# Nanobody substitutions against an iron-sulfur cluster assembly accessory protein

The target is an iron-sulfur cluster assembly accessory protein from Lentisphaerota.

Target sequence: MTITESARERLQVLLGRAASSSTGFRYRGHVGTCRGSTPLLYPAEKAGEGEKDVVCNGIQFFVPERFRELFDVVTLDFDDAPLFRRGLYLTWPHGTAACGCQCHD

Starting nanobody, numbered sequentially along the chain: QVQLVESGGGSVQAGGSLRLSCAASGSISSFFSVAWFRQAPGKGREGVAVIRNGKTYADAVKGRFTISQDNAKNTLYLQMNSLKPEDTAMYYCAADRDAVIPENPFNPNFFDYWGQGTQVTVSS

A model of the two together, with the target as the first chain:
Amino acid sequence: MTITESARERLQVLLGRAASSSTGFRYRGHVGTCRGSTPLLYPAEKAGEGEKDVVCNGIQFFVPERFRELFDVVTLDFDDAPLFRRGLYLTWPHGTAACGCQCHD
Amino acid sequence: QVQLVESGGGSVQAGGSLRLSCAASGSISSFFSVAWFRQAPGKGREGVAVIRNGKTYADAVKGRFTISQDNAKNTLYLQMNSLKPEDTAMYYCAADRDAVIPENPFNPNFFDYWGQGTQVTVSS
């Protein structure tokens, strides 16, 4: 997952609003169309069984195996425009983007 | 700016029914989360019902209240049946665009948009 600076900042805010035990976000795919969808994120304390710990641009993620392929290819961005604000959203990969974050197993 | 406006509040006797409406100035379907909260005098704001990836109700209202959404009319509803004096409160519509789902589904810090409220009064 590539994460823009604006999305990283938004995720830090949202993590601060979550329970104090939360250390990152569980990634559960998306809602909406597959090419411009809203990510499903759950503040969580630790990886569950069969989940992988991944850090992208300083944000901790917990990634279930079934979402690993999708997670590895999407870009997460944030739209806070004054009108028609979109929030956090995913863009579909084009296969050539450099990762702006460090992702580890 | 998105605005949320509640209506349908009023006074009713215990056992009665009311339907609250929340009109959104933007498309209500663009929100990931929509909810009703309430606040009784001298108490904190508490969650009543939320729609996210499903419907969740506070225990105190389960079986009596139904949250629903009409995208064509751009409106969120709360059908309140079998009303009790304990349901007396200011009722607020709330919404958020991010699909970030806290462990407490009624955590008010995860709702960026709020209406001004509509009063519901249930007399015994």
């Amino acid at each position: 997952m590539t994460i823009t600076e604006s999305a990283r900042e938004r995720l830090q805010v949202l993590l601060g609003r979550a329970a104090s035990s939360s250390t990152g976000f569980r990634y559960r795919g998306h809602v909406g169309t597959c090419r411009g969808s809203t990510p499903l994120l759950y503040p969580a304390e630790k990886a569950g069984e069969g989940e992988k710990d991944v850090v992208c641009n300083g944000i901790q993620f917990f990634v279930p195996e079934r979402f690993r392929e999708l997670f590895d290819v999407v870009t997460l961005d944030f739209d806070d425009a004054p009108l028609f604000r979109r929030g956090l959203y995913l863009t579909w990969p084009h296969g050539t983007a450099a990762c702006g974050c460090q992702c580890h197993d | 700016q998105v605005q949320l406006v509640e209506s349908g509040g009023g006074s009713v006797q215990a056992g009665g029914s009311l339907r609250l409406s929340c009109a959104a100035s933007g498309s209500i379907s663009s929100f990931f989360s929509v909810a009703w909260f309430r606040q009784a005098p001298g108490k904190g704001r508490e969650g009543v019902a939320v729609i996210r990836n499903g419907k969740t109700y506070a225990d105190a209202v389960k079986g009596r209240f139904t949250i629903s959404q009409d995208n064509a009319k751009n409106t969120l509803y709360l059908q309140m049946n079998s009303l009790k004096p304990e349901d007396t409160a200011m009722y607020y519509c709330a919404a958020d665009r991010d699909a970030v789902i806290p462990e407490n589904p009624f955590n008010p810090n995860f709702f960026d948009y709020w209406g001004q409220g509509t009063q519901v009064t249930v007399s015994s």

Every structure described here, and every gain or loss in binding, is a computational estimate rather than a measurement.

## Mutant 1: P102->N + Y113->W

Both positions lie in the binder's CDR3 loop, where P102 grazes target P43 and Y113 grazes target R85. The pair is predicted to weaken binding greatly, so the starting design remains the parent. No reliable bound arrangement emerges. Such light contacts hardly explain the loss, although removing a rigid proline may loosen the loop.

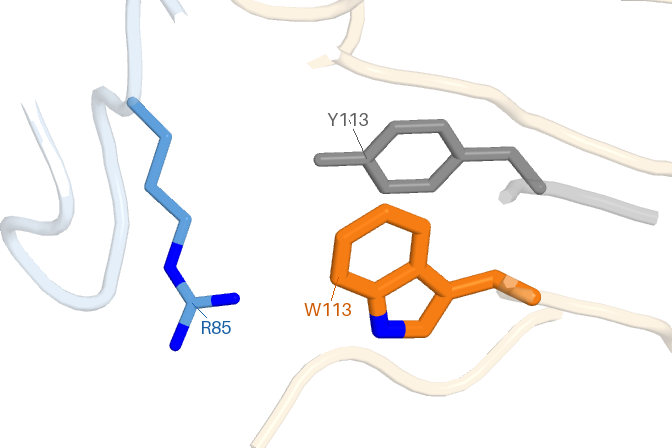
Y113->W near target R85, with the old side chain in gray, the new one in orange and the target in blue. Throughout, dashed lines are the polar contacts of just the one model drawn; the text follows the consensus of the predictions, so the two can differ.

## Mutant 2: A99->K + Y113->N

In CDR3, A99 rests on target L40 and shares a backbone hydrogen bond with target L41, while Y113 brushes target R85. The predicted effect is strongly negative, and the parent is kept. The mutant cannot be placed confidently on the target. A long, charged lysine may not fit where the backbones meet, though either substitution could be responsible.

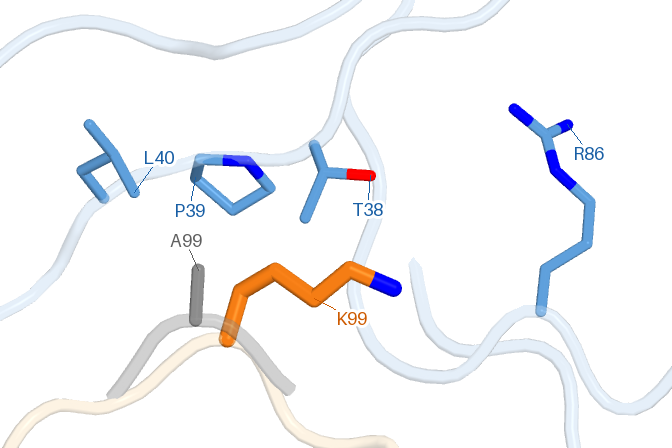
A99->K beside target T38, P39, L40 and R86.

## Mutant 3: V100->Y + I101->Y

Binder V100 sits among target L14, F25, L41 and P43. Its CDR3 neighbor I101 lies against target Y42 and hydrogen-bonds, backbone to backbone, with target L41. Two tyrosines here are predicted to be very harmful and are not retained. The binding geometry becomes uncertain, plausibly because large rings with polar tips overfill a site suited to smaller aliphatic groups.

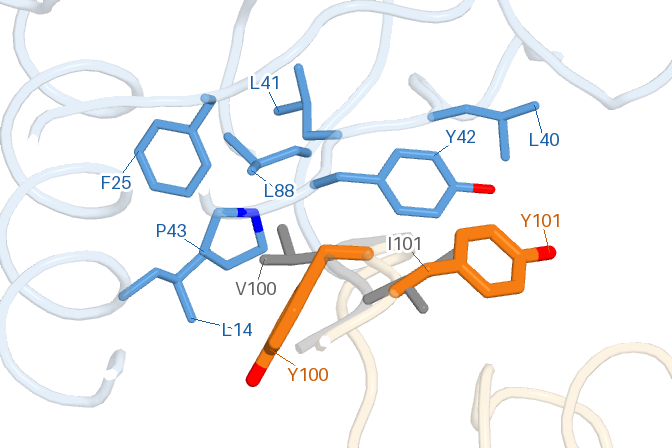
V100->Y + I101->Y among target residues including L14, F25, L41, Y42 and P43.

## Mutant 4: A99->G + I101->G

Binder A99 and I101 both bond to the backbone of target L41, and their side chains meet target L40 and Y42, respectively. The glycines are predicted to weaken binding, so the parent stands.

G101 keeps its hydrogen bond, but G99 only skims the target strand. Binder V100 loses contact with target P43, and binder N109 no longer leans on target R17. New contacts, from binder F32 to target T38 and from binder E103 to target R28 and Y42, do not compensate. Glycine probably costs both packing and loop stiffness.

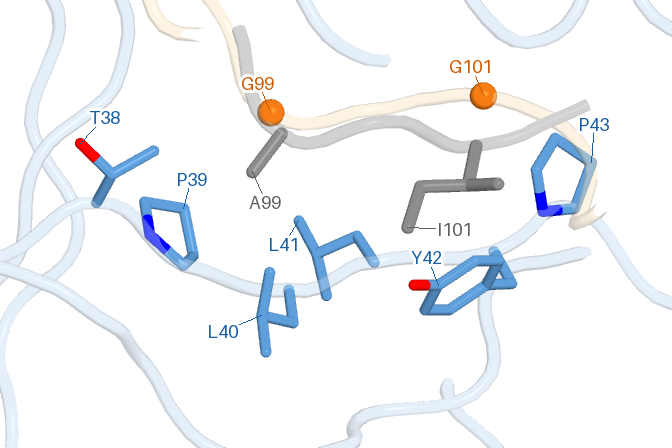
A99->G + I101->G along target T38 through P43.

## Mutant 5: A99->V + D112->I

Binder A99 touches target L40, and D112, later in CDR3, forms salt bridges with R10 and R17 on the target helix. This combination is predicted to weaken binding sharply and is dropped. With no dependable complex to inspect, two causes are plausible: branched valine may crowd the strand, and isoleucine cannot pair with arginine's charge.

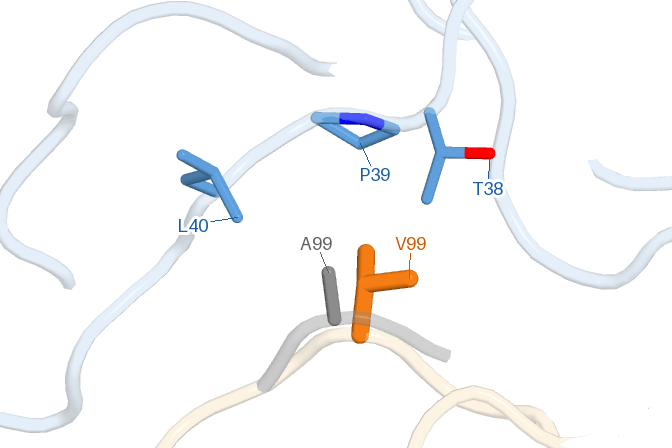
A99->V next to target T38, P39 and L40.

## Mutant 6: F111->Y

F111 in CDR3 has no lasting contact with the target. Adding a hydroxyl to its ring is predicted to be very harmful, so phenylalanine stays. The mutant has no clear binding position, and interface contacts do not explain why. The ring may support the loop from within, where a polar group is unwelcome.

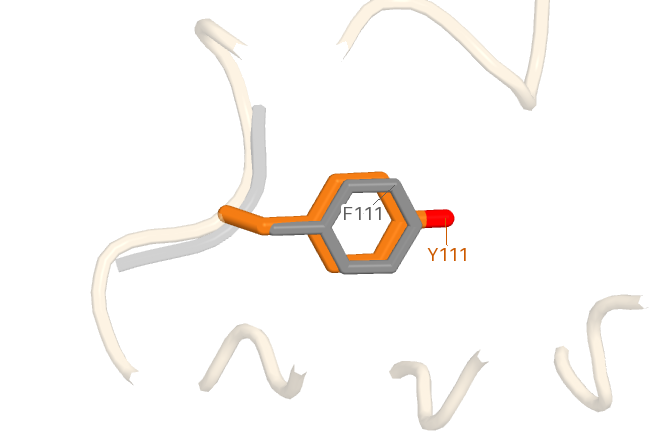
F111->Y, with no target residue close enough to be drawn.

## Mutant 7: P102->E + F110->L

Binder P102 lightly touches target P43, while F110 in CDR3 lies across target L14, R17 and A18. The predicted effect is strongly negative, leaving the parent unchanged. No trustworthy complex results. Leucine may cover the end of the helix less well than a flat ring, and losing proline may also alter the loop.

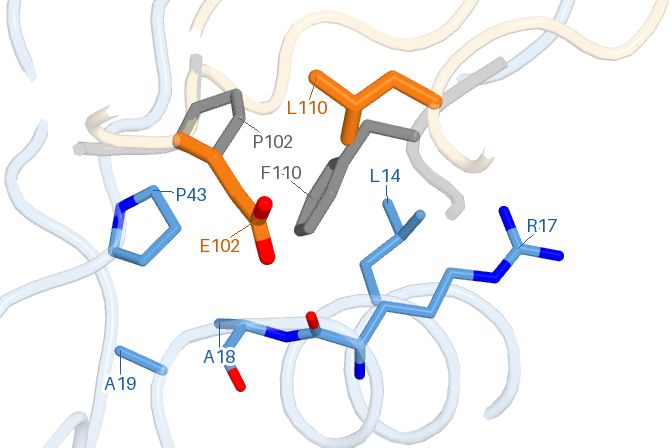
P102->E + F110->L with target L14, R17, A18, A19 and P43.

## Mutant 8: N107->T + Y113->W

These CDR3 residues make only glancing contacts, N107 with target R17 and Y113 with target R85. The substitutions are predicted to be harmful and are set aside. T107 still brushes target R17, W113 has no persistent partner, and binder D98 gains contact with target L14. These small shifts offer no clear explanation.

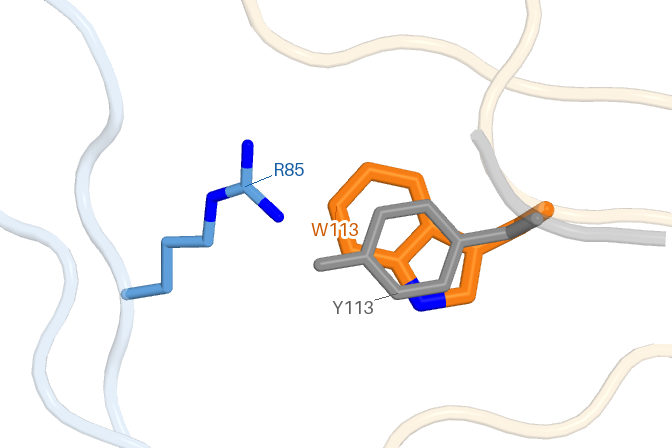
Y113->W beside target R85.

## Mutant 9: N109->D + F110->H

N109 in CDR3 leans on target R17 and hydrogen-bonds to it through its own backbone. Binder F110 covers target L14, R17 and A18. Changing both is predicted to weaken binding greatly, and neither change is kept. The bound structure is uncertain. Aspartate might suit a nearby arginine, but polar histidine is probably a poor match for the nonpolar patch.

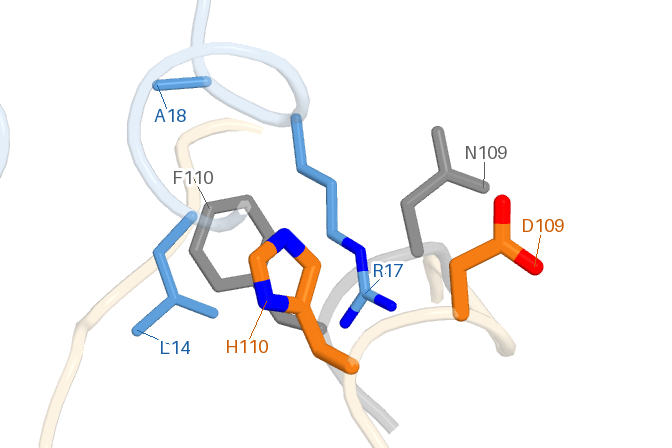
N109->D + F110->H against target L14, R17 and A18.

## Mutant 10: Y113->L

Binder Y113, which just reaches target R85, now changes alone. The predicted effect is negative, so tyrosine remains. L113 makes no lasting target contact. Since the tryptophan and asparagine mutants also fare poorly, albeit with other substitutions, tyrosine may help shape the base of CDR3.

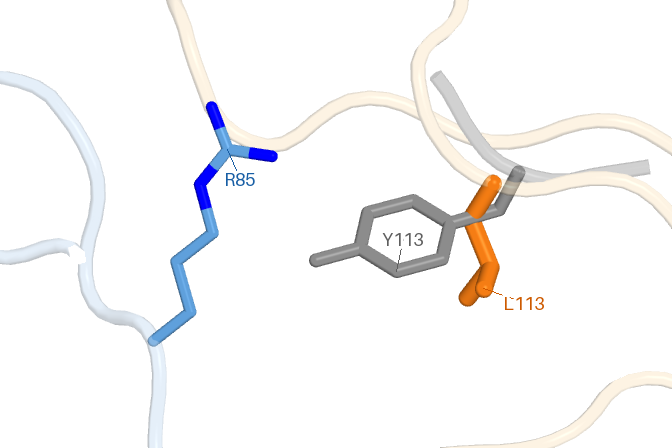
Y113->L near target R85.

## Mutant 11: S30->M + F32->Y

In the binder's CDR1, S30 has no regular target partner, and F32 rests against target V31 and L40. The pair is predicted to strengthen binding, and this mutant becomes the parent.

M30 likewise makes no stable contact, while Y32 keeps target V31 but no longer packs against L40. The contacts therefore do not explain the gain, and neither substitution can be credited alone.

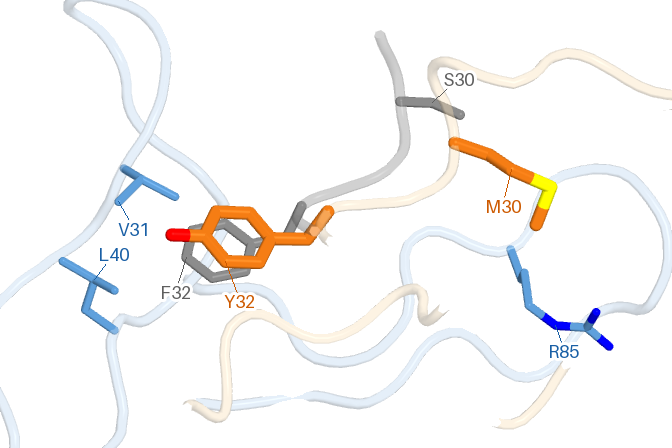
S30->M + F32->Y with target V31, L40 and R85.

## Mutant 12: A99->I + N109->Y

In the new parent, A99 still meets target L40 and L41, and N109 lies against target R17. These substitutions are predicted to be very harmful and are discarded. No convincing complex forms in the prediction. Lysine, valine and isoleucine at binder position 99 all accompany large losses, suggesting a tight space, although none is tested alone.

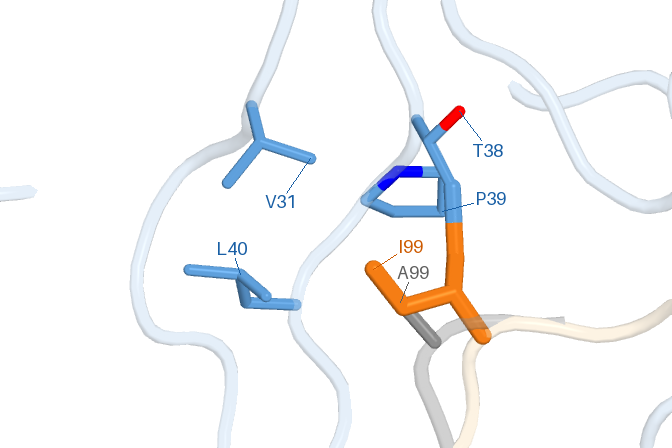
A99->I among target V31, T38, P39 and L40.

## Mutant 13: D112->Q

Binder D112 pairs with the positive charges of target R10 and R17. Glutamine is predicted to weaken binding severely, so the parent is retained. The mutant cannot be positioned reliably. Glutamine is polar but neutral, so this result suggests that the arginine-rich surface favors a negative charge, consistent with the earlier isoleucine mutant.

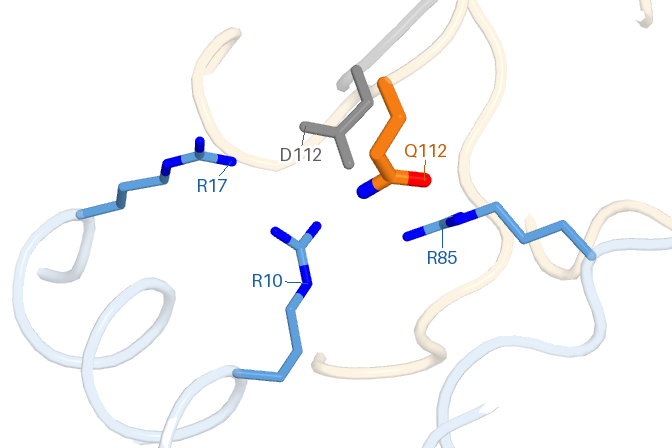
D112->Q with target R10, R17 and R85.

## Mutant 14: D98->Q + F110->L

D98 in CDR3 forms a salt bridge with target R10, and both touches target L88 and hydrogen-bonds to its backbone. In this parent, F110 contacts target R17 and A18. The predicted effect is strongly negative, and the pair is dropped. The binding mode is unresolved. Losing the charge may be costly, but F110->L also appears in mutant 7, so the blame cannot be assigned.

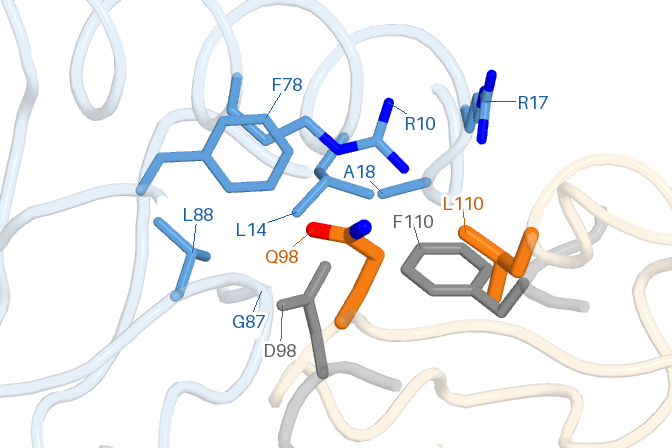
D98->Q + F110->L among target residues including R10, L14, R17, A18 and L88.

## Mutant 15: N109->Q + D112->E

Binder N109 rests on target R17, and D112 bridges to target R10 and R17. Lengthening each side chain by one carbon is predicted to be helpful, and both substitutions join M30 and Y32 in the parent.

Q109 keeps the packing and uses its backbone to hydrogen-bond to target R17. E112 switches its salt bridge to target R85, though it also approaches the like-charged target D80. An acid at position 112 may thus matter more than which arginine it meets. The separate contributions of the substitutions are unknown.

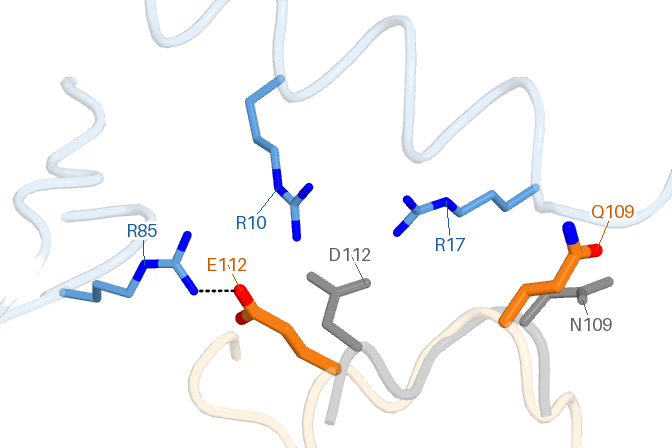
N109->Q + D112->E near target R10, R17 and R85.

## Mutant 16: R97->L

R97 in CDR3 lies against target R85 and hydrogen-bonds to its backbone, bringing positive charges close together. Leucine is predicted to strengthen binding and is carried into the parent.

L97 packs against target R35 and R85, and its backbone hydrogen-bonds to R35. Meanwhile, binder E112 gains salt bridges with target R10 and R17 and leaves the vicinity of target D80. Leucine probably relieves repulsion while still fitting against the nonpolar stems of the arginines. One substitution can thus rearrange contacts well beyond its own.

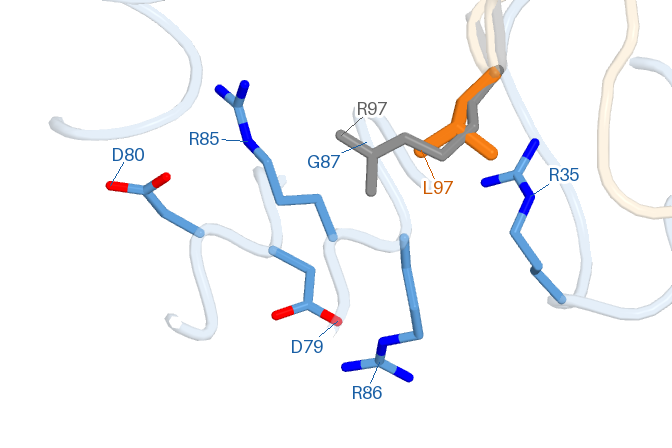
R97->L among target residues including R35, D80, R85 and R86.

## Mutant 17: F110->Y

The parent's F110 sits on target L14, R17 and A18. Tyrosine is predicted to be very harmful, so phenylalanine is kept. No reliable bound structure is available, but the hydroxyl may crowd the patch or be buried without a partner. Together with the leucine and histidine mutants, this suggests a preference for a wholly nonpolar aromatic ring.

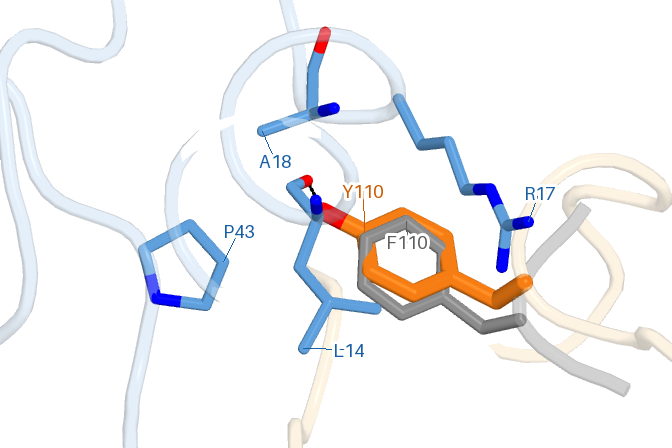
F110->Y beside target L14, R17, A18 and P43.

## The final design: S30->M + F32->Y + R97->L + N109->Q + D112->E

Mutant 16 is the best design overall. Its interface is modelled with confidence, and its accumulated substitutions are predicted to strengthen binding greatly over the start.

Final sequence: QVQLVESGGGSVQAGGSLRLSCAASGSISMFYSVAWFRQAPGKGREGVAVIRNGKTYADAVKGRFTISQDNAKNTLYLQMNSLKPEDTAMYYCAADLDAVIPENPFNPQFFEYWGQGTQVTVSS

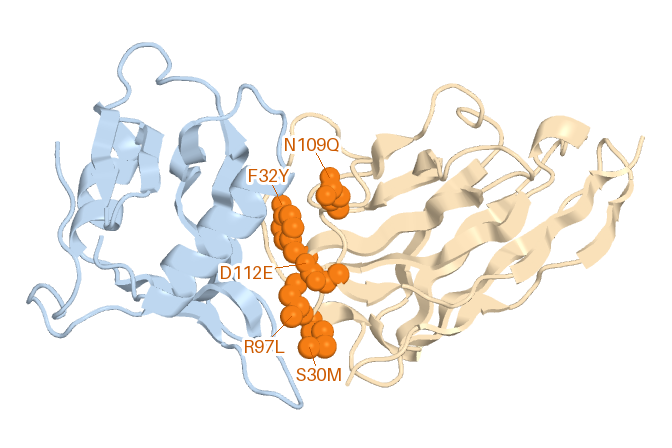
The final complex, with the target in pale blue, the binder in pale orange and the side chains that differ from the start as orange spheres.

## What this target wants from a binder

The predictions favor an interface carried mainly by CDR3. Binder A99 and I101 pair with the backbone of target L41, while V100 fills the hydrophobic patch around target L14 and F25. This stretch appears to need alanine followed by medium-sized aliphatic side chains.

Along the target helix, the predictions favor phenylalanine at binder position 110 and acids at 98 and 112, with D98 facing target R10 and E112 facing target R10 and R17. Binder N107 and Q109 add hydrogen bonds to target R17. At binder position 97, leucine suits target R35 and R85 better than another arginine does. In CDR1, M30 and Y32 are favored as a pair and, in the final complex, touch target R35 and V31, respectively.

The predictions argue most directly against neutralizing binder position 112, adding a hydroxyl to F110 or F111, and replacing Y113 with leucine. On the less certain evidence of paired substitutions, they also disfavor extra bulk or glycine in the 99 to 101 stretch, and the loss of D98 or P102.